The target is dihydrofolate reductase from Thiomicrospira.

Target sequence: MKLEQAIVITGAGQRIGLALAQHLLAQGDYPLVFTYRTRKPGVEALLDAGAVGFQVDFNQADAVASLMSRLTEQVGSMRALIHNASLWWPDSEPNALQKQFDVHVRAPYELNQACLPLLQACDGPNKDIISISDARVVQGHPAKIAYMATKAALENMTLSFAQAFAPAVKVNAIAPALLTFHPQDSAEYRQARFDRLLLPMEPGAEVLCQAVDYLLDSPYTTGTIMSLDGGSRLVGQRLDSNK

Starting nanobody sequence: QVQLVESGGGLVQAGGSLRLSCAASGRTDSLKGMGWFRQAPGKEREIVGAIRFKDDGTYYADSVRGRVTISRDYAQNTVYLQMNSLKPEDTAVYYCAAAEKYIDFLSSKGYSELYWGQGTQVTVSS

Predicted starting complex, target first:
Amino acid sequence: MKLEQAIVITGAGQRIGLALAQHLLAQGDYPLVFTYRTRKPGVEALLDAGAVGFQVDFNQADAVASLMSRLTEQVGSMRALIHNASLWWPDSEPNALQKQFDVHVRAPYELNQACLPLLQACDGPNKDIISISDARVVQGHPAKIAYMATKAALENMTLSFAQAFAPAVKVNAIAPALLTFHPQDSAEYRQARFDRLLLPMEPGAEVLCQAVDYLLDSPYTTGTIMSLDGGSRLVGQRLDSNK
Amino acid sequence: QVQLVESGGGLVQAGGSLRLSCAASGRTDSLKGMGWFRQAPGKEREIVGAIRFKDDGTYYADSVRGRVTISRDYAQNTVYLQMNSLKPEDTAVYYCAAAEKYIDFLSSKGYSELYWGQGTQVTVSS
């Protein structure tokens, strides 16, 4: 028997994607399928917990076709598709734009279309596509030009696919700010980040898990870009008003 | 301990309808879903469908989709299988099953983790 009502998460071998995958597995509601590029300890943890993993490099031209061949052998219907795979290259690197385009734009575009039949085959009223963007897209960033451009394209595609796949599939994005610090981040860096938040905290991956749970459960949410940024996009307005 | 008792099986004409019931008793607080399986003579036991207790979300096998409905009575710890437009190929022993994790209905890997009823015979004559 193929897996039924599977949740598929791209790029779930580490950090936020791993935390989300573990969260969904612990709920015990849906089979979990994930992709990873590099076989890190998080990949082994998910496999040991009963998830099905596929190694995929979305920079390869045939990556989606190859993934779909393997996926359709094991999955009969899909509850949700979560585009979490992400790549950051500095603008100084050769092919930075193309490499990030492949991961943030081409792969989600191709996967949405290729997975639509599996999403439609899932029982129940709610089927979901959820993309993980970045809260800074609305402001841009001078050191992340290609990255932000490709995330903006992903957000626009979210709006277009929400219209095209309605009412069968809800299509949304979550745009987080920094959710966790790296262990090597200095106290000064951490405080500077807190100063740029209306809600000064390190929220952890839990806030992403909560947002995903809401989108999966909501029958009335489609076509939204949900900010998880502690209000950071509004801090400038507040500082100006206090002058 | 979880005990599952099926009822409502019997003989029915092709094109007819039948409603099966499964009452759960014992330590039921940990259950996250219930479902139905069937086994025709000489065949493997196969899922018919399941209901998740969290939100009454359902799953149905392709062979019965559109002809069966699973529903739940919270007050009685009972799950029903309504079967319509019955065909001779629906003849089987029907088993109720219960799960502490709903995912155990969604792949054959999980079936060993289910609690099982004793089964009730359904015979569809032409």

Every structure and every effect on binding described here is predicted by computation, not measured.

## Trial 1

What does G57S+T58K+Y102P do to the starting binder? Gly57 has no steady contact, while the backbones of Thr58 (CDR2) and Tyr102 (CDR3) hydrogen-bond to target Gln5 and Gly28, respectively.

The combination ranks better and becomes the baseline. Ser57 and the Lys58 backbone engage target Asp123, which loses its bonds to binder Tyr60 and Arg65. Pro102 trades the Gly28 bond for packing against target Asp29. No single substitution can be credited.

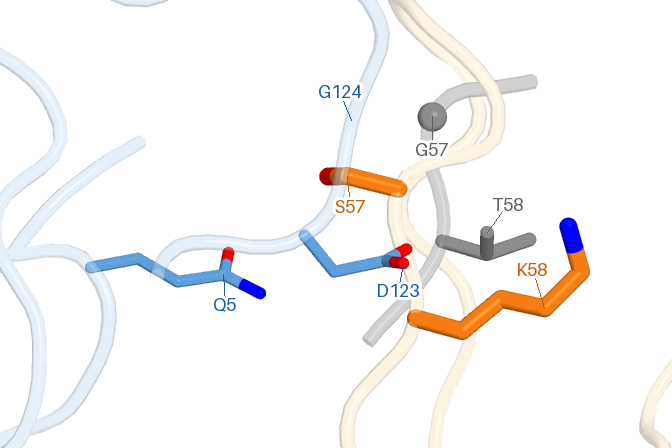
T58K+G57S beside target Gln5, Asp123 and Gly124, with old side chains gray, new ones orange and target residues blue. Here and below, any dashes link polar atoms that lie close in one sampled model; the text goes by what most predictions agree on, which may be fewer bonds.

## Trial 2

How does L106R fare, where the CDR3 leucine rests against target Pro31?

It ranks far worse, and the complex cannot be modelled reliably. A long, charged side chain probably suits the nonpolar proline ring poorly.

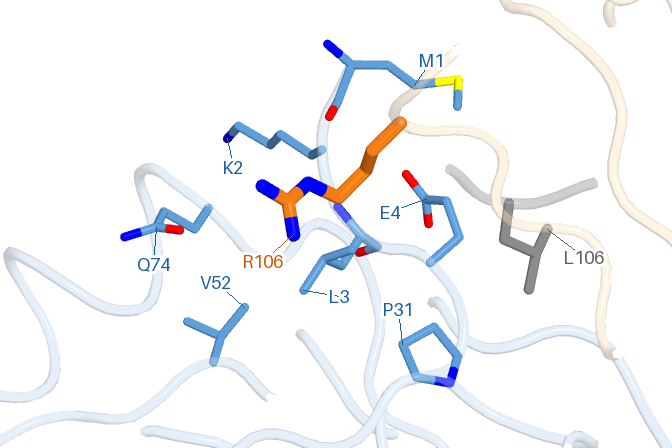
L106R overlaid on the earlier pose, near target Leu3, Glu4 and Pro31.

## Trial 3

What about S57I+K58T+I103Y? Binder Ser57 touches target Asp123, the Lys58 backbone bonds to target Gln5 and Asp123, and Ile103 meets target Gly28 and Pro31.

Predicted affinity is higher, and all three are kept. Ile57 lies against target Gly124 and Pro125, while Tyr103 adds target Leu25, Asp29 and Tyr30. Binder Arg65 regains its salt bridge, and Leu106 its backbone bond to target Glu4. These restored bonds may matter as much as the added packing.

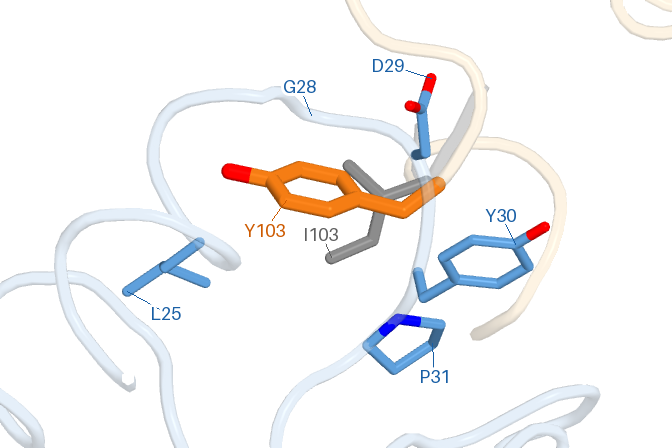
I103Y among target Leu25, Gly28, Asp29, Tyr30 and Pro31.

## Trial 4

What follows from Y103F+F105V+Y111D in CDR3? Tyr103 covers target Leu25 and the Gly28–Pro31 loop, and Tyr111 leans on target Met1, which Phe105 only grazes.

The set is predicted to be strongly deleterious, with no dependable binding arrangement. Placing a charge beside methionine may contribute, but the effects cannot be separated.

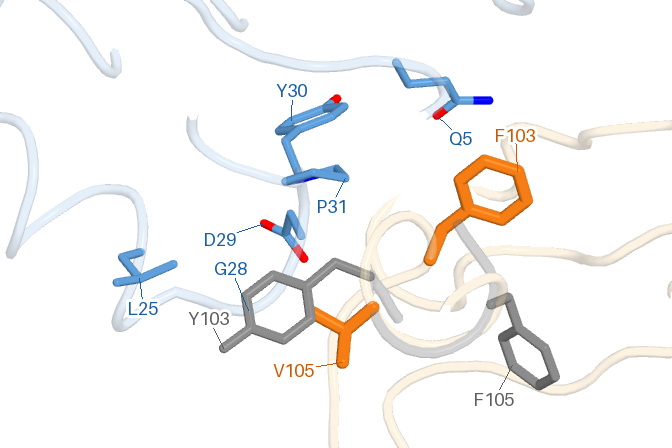
Y103F+F105V overlaid on the earlier pose, with target Gln5, Leu25 and Gly28–Pro31.

## Trial 5

How does the binder respond to I57G+Y59L+Y111E? Ile57 contacts target Gly124 and Pro125, Tyr59 in CDR2 contacts target Met1 and Glu4, and Tyr111 also meets Met1.

Predicted affinity is much lower. Gly57 and Glu111 make no lasting contact, and Leu59 keeps only target Glu4. Reduced packing around Met1 is a plausible cause.

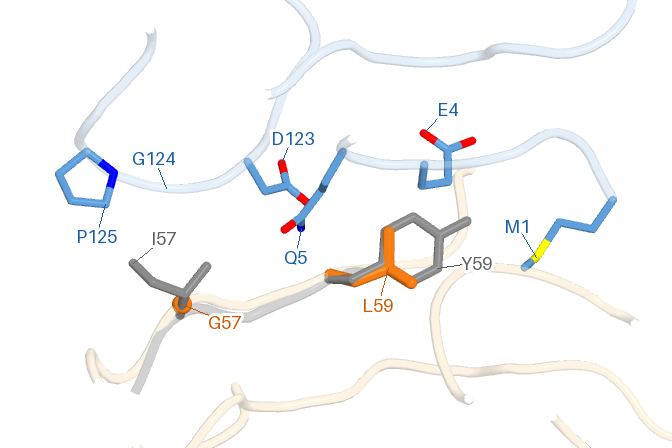
Y59L+I57G with target Met1, Glu4, Gly124 and Pro125.

## Trial 6

What happens with T58I+Y59R+P102I? The binder's Thr58 backbone bonds to target Gln5, Tyr59 lies against target Met1 and Glu4, and Pro102 skims target Gly28 and Asp29.

The variant ranks far worse. Its placement is too uncertain for contacts to explain why.

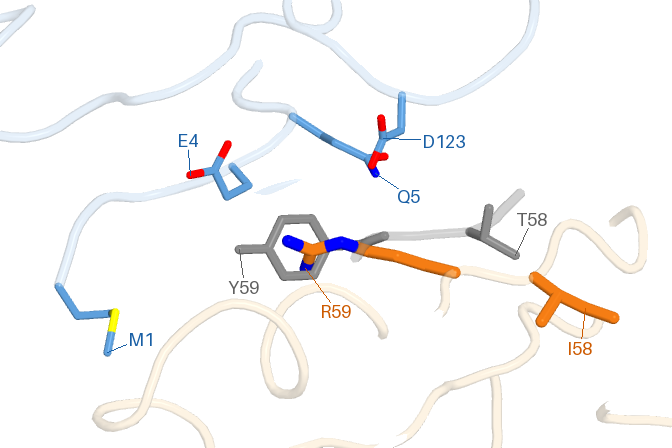
Y59R+T58I with target Met1, Glu4, Gln5 and Asp123.

## Trial 7

Where does I57V+Y59L+L106I rank? Binder Ile57 meets target Gly124 and Pro125, Tyr59 meets target Met1 and Glu4, and Leu106 sits against target Glu4, Gln5 and Pro31.

It ranks far worse than the baseline, and no convincing complex emerges. All three replacements are hydrophobic, suggesting that size or shape matters at one or more of these positions.

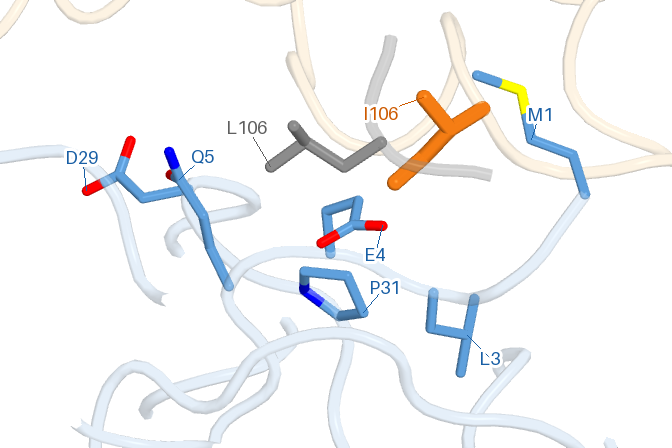
L106I near target Glu4, Gln5 and Pro31.

## Trial 8

What does Y103A do, removing the binder ring that covers target Leu25 and Gly28–Pro31?

It is predicted to be beneficial and joins the baseline. Ala103 retains the backbone hydrogen bond to target Gly28 and touches target Tyr30. That bond needs no large side chain, and a methyl group may let the loops fit together more easily despite the reduced contact.

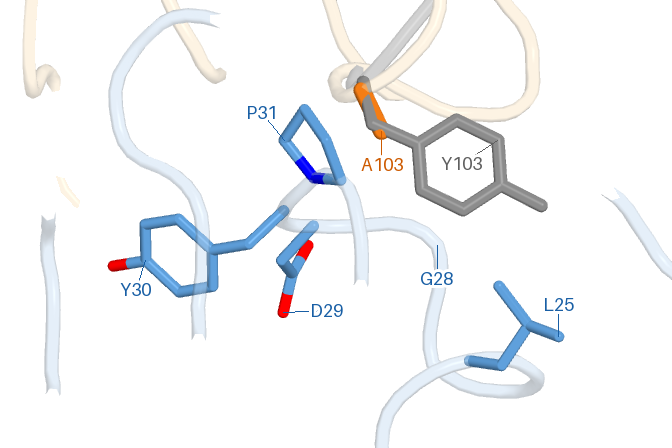
Y103A beside target Leu25, Gly28, Tyr30 and Pro31.

## Trial 9

How much does Y111T matter, given that this binder tyrosine leans on target Met1?

The substitution is predicted to be neutral and is not kept. Thr111 has no stable target contact, so the ring's packing appears dispensable here.

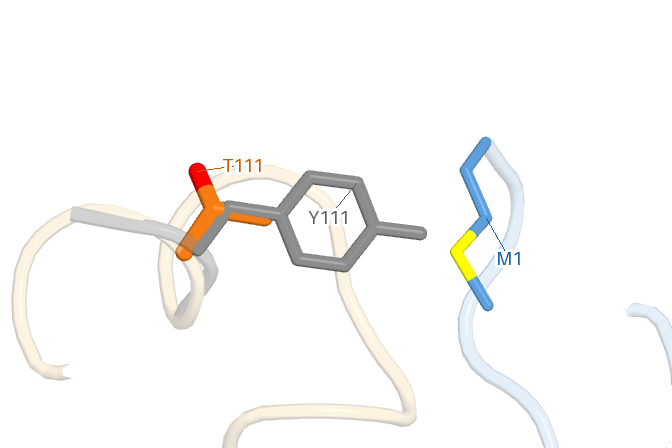
Y111T with target Met1.

## Trial 10

What does T58I do alone, with binder Thr58 now only brushing target Gln5 and Asp123?

Predicted affinity is about the same, and Thr58 stays. Ile58 grazes Asp123, and binder Arg52 gains a hydrogen bond to Gln5. The earlier bonds at position 58 use its backbone, which may explain the tolerance.

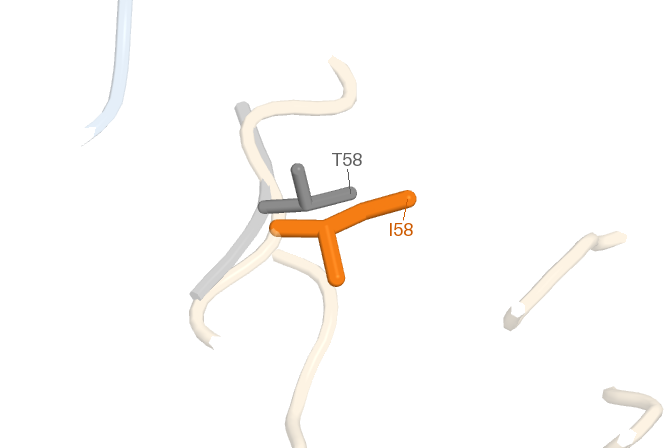
T58I in the binder, with no target residue near enough to draw.

## Trial 11

What is the effect of Y59V, where the binder's ring lies against target Met1 and Glu4?

It ranks worse. Val59 scarcely reaches target Glu4, Gln5 and Asp123. Met1 also loses its packing with binder Ile47 and its hydrogen bond with binder Ser108, so the tyrosine probably helps seat the target's N-terminus.

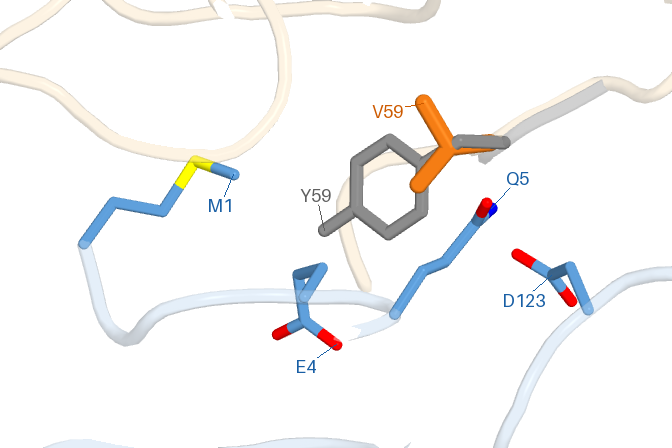
Y59V with target Met1, Glu4, Gln5 and Asp123.

## Trial 12

What comes of I57S, replacing the binder isoleucine that rests on target Gly124 and Pro125?

Predicted affinity is higher, making this the baseline. Ser57 only brushes target Tyr30, but binder Arg52 exchanges its Tyr30 hydrogen bond for bonds to target Gln5 and the Asp29 backbone. Binder Tyr59 also reaches Gln5. The small polar residue may act indirectly, letting its CDR2 neighbors settle.

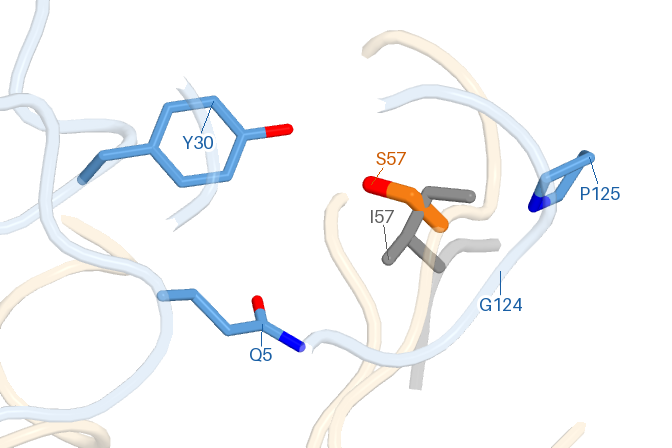
I57S with target Gln5, Tyr30, Gly124 and Pro125.

## Trial 13

How does K101L fare, where the CDR3 lysine lies against target Gly28?

It is predicted to be strongly deleterious. The binder adopts a different pose, with Leu101 glancing off target Ala192 and Arg196. Lysine may favor the original placement, though its contact does not explain so large an effect.

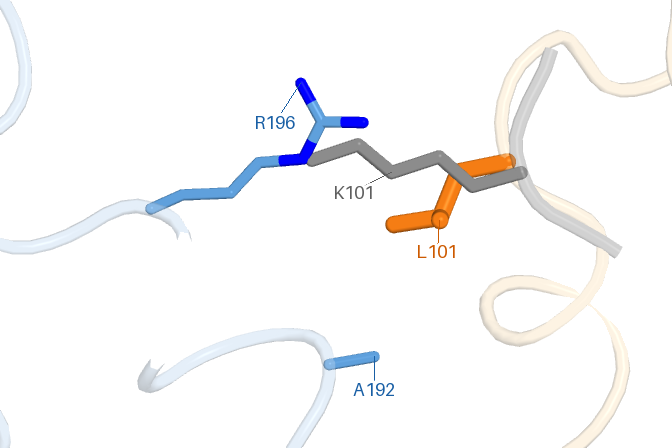
K101L near target Ala192 and Arg196, with the old binder overlaid on the new pose.

## Trial 14

What does T58I+Y59S+F105L change? The binder's Thr58 backbone bonds to target Gln5, Tyr59 spans target Met1, Glu4 and Gln5, and Phe105 grazes Met1.

Predicted affinity is far lower. All three new residues make only marginal contact, and binder Ser108 loses its bond to Met1. Removing Tyr59 is a likely contributor, since Y59V alone is predicted to be deleterious and T58I neutral.

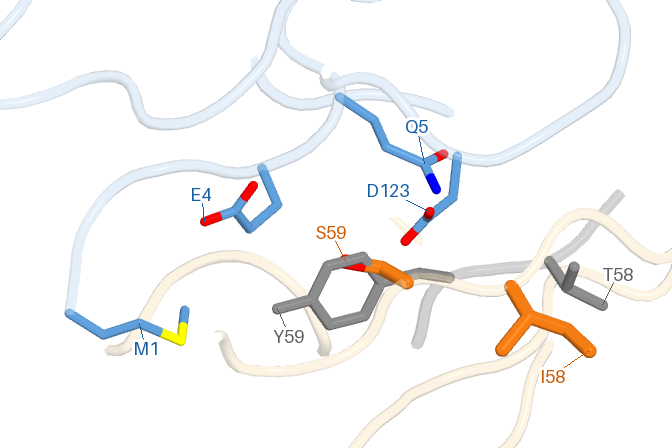
Y59S+T58I beside target Met1, Glu4, Gln5 and Asp123.

## Trial 15

What about R52Y in CDR2? The arginine hydrogen-bonds to target Gln5 and the Asp29 backbone while resting on target Tyr30.

The variant ranks far worse. Tyr52 merely skims Asp29 and Tyr30, and binder Thr58 and Ser108 lose their hydrogen bonds, although binder Lys32 gains bonds to target Gln27 and Asp29. Tyrosine presumably cannot reproduce the bridging by arginine's branched guanidinium group.

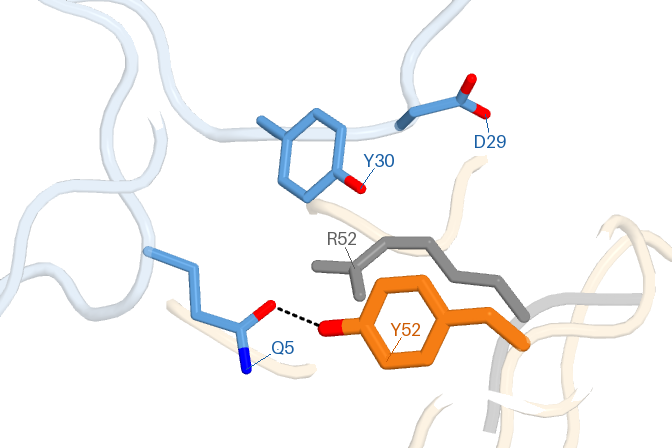
R52Y with target Gln5, Asp29 and Tyr30.

## Trial 16

How does P102L+F105L+Y111S compare? Binder Pro102 sits against target Asp29, while Phe105 and Tyr111 lightly touch target Met1.

It is predicted to be strongly deleterious. Leu102 gains a backbone bond to target Gly28, but binder Lys54, Thr58 and Tyr59 lose interactions with target Asp29, Gln5 and Met1, respectively. Changes in CDR3 may thus unsettle CDR2, though the responsible substitution is unclear.

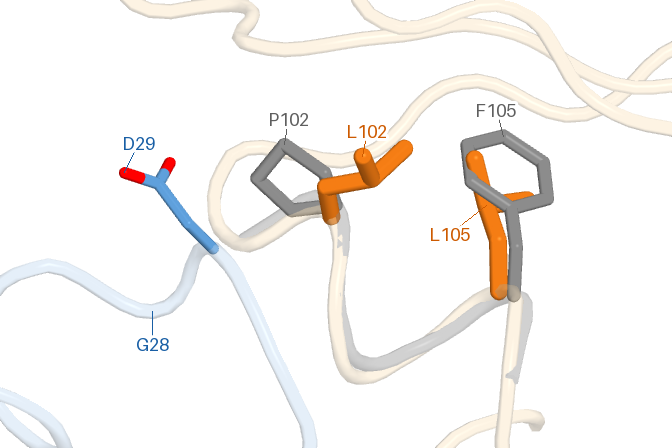
P102L+F105L with target Gly28 and Asp29.

## Trial 17

What does R52K do, keeping a positive charge where the binder's arginine links target Gln5, Asp29 and Tyr30?

Predicted affinity is lower. Lys52 makes only faint contact with Asp29 and Tyr30, and binder Tyr59 and Pro102 lose packing against Gln5 and Asp29, respectively. Charge alone seems insufficient without arginine's reach and multiple hydrogen-bond donors.

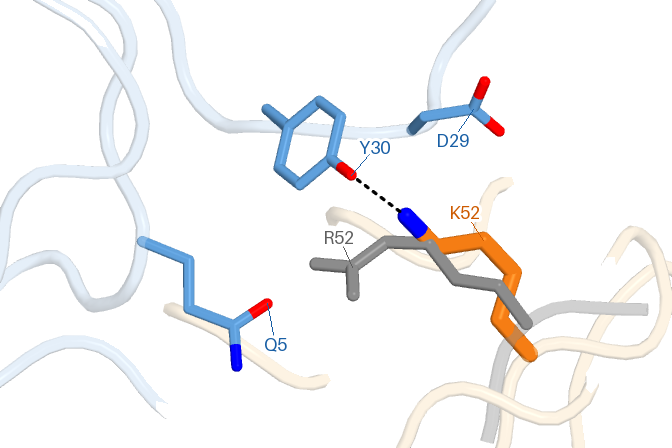
R52K beside target Gln5, Asp29 and Tyr30.

## What does this target want?

The best design comes from trial 12. It carries G57S+Y102P+I103A, ranks far better than the start and has a confidently predicted interface.

Final sequence: QVQLVESGGGLVQAGGSLRLSCAASGRTDSLKGMGWFRQAPGKEREIVGAIRFKDDSTYYADSVRGRVTISRDYAQNTVYLQMNSLKPEDTAVYYCAAAEKPADFLSSKGYSELYWGQGTQVTVSS

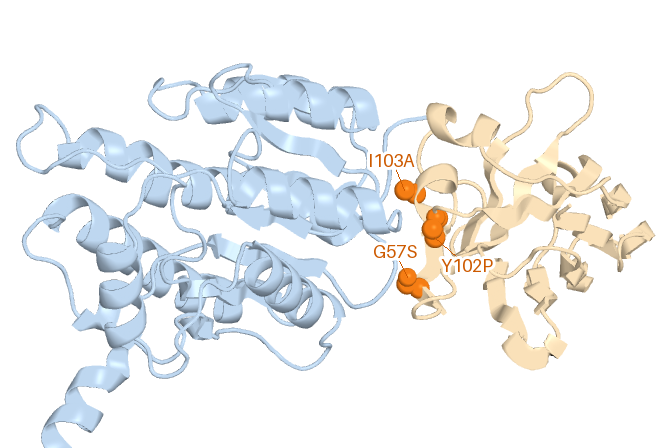
The whole final complex, with the target pale blue, the binder pale orange and side chains that differ from the start as orange spheres.

The predictions favor a binder that holds both the target's N-terminus and its Gly28–Pro31 loop. In CDR2, they favor Arg52 bridging target Gln5 and Asp29, and the Tyr59 ring across target Met1, Glu4 and Gln5. In CDR3, they favor Lys101 beside target Gly28 and nonpolar Leu106 against target Pro31, with backbone bonds from Ala103 and Leu106 to target Gly28 and Glu4.

Modelled salt bridges join binder Lys54 to target Asp29 and Asp217, and binder Arg65 to target Asp123, but neither position is varied. Binder Pro102 is never tested alone.

More bulk is not always favored: in the binder, serine ranks above isoleucine at 57 and alanine above tyrosine at 103, while T58I and Y111T are individually tolerated. The predictions argue against shrinking Tyr59, replacing Arg52 even with lysine, putting leucine at 101 or putting arginine at 106.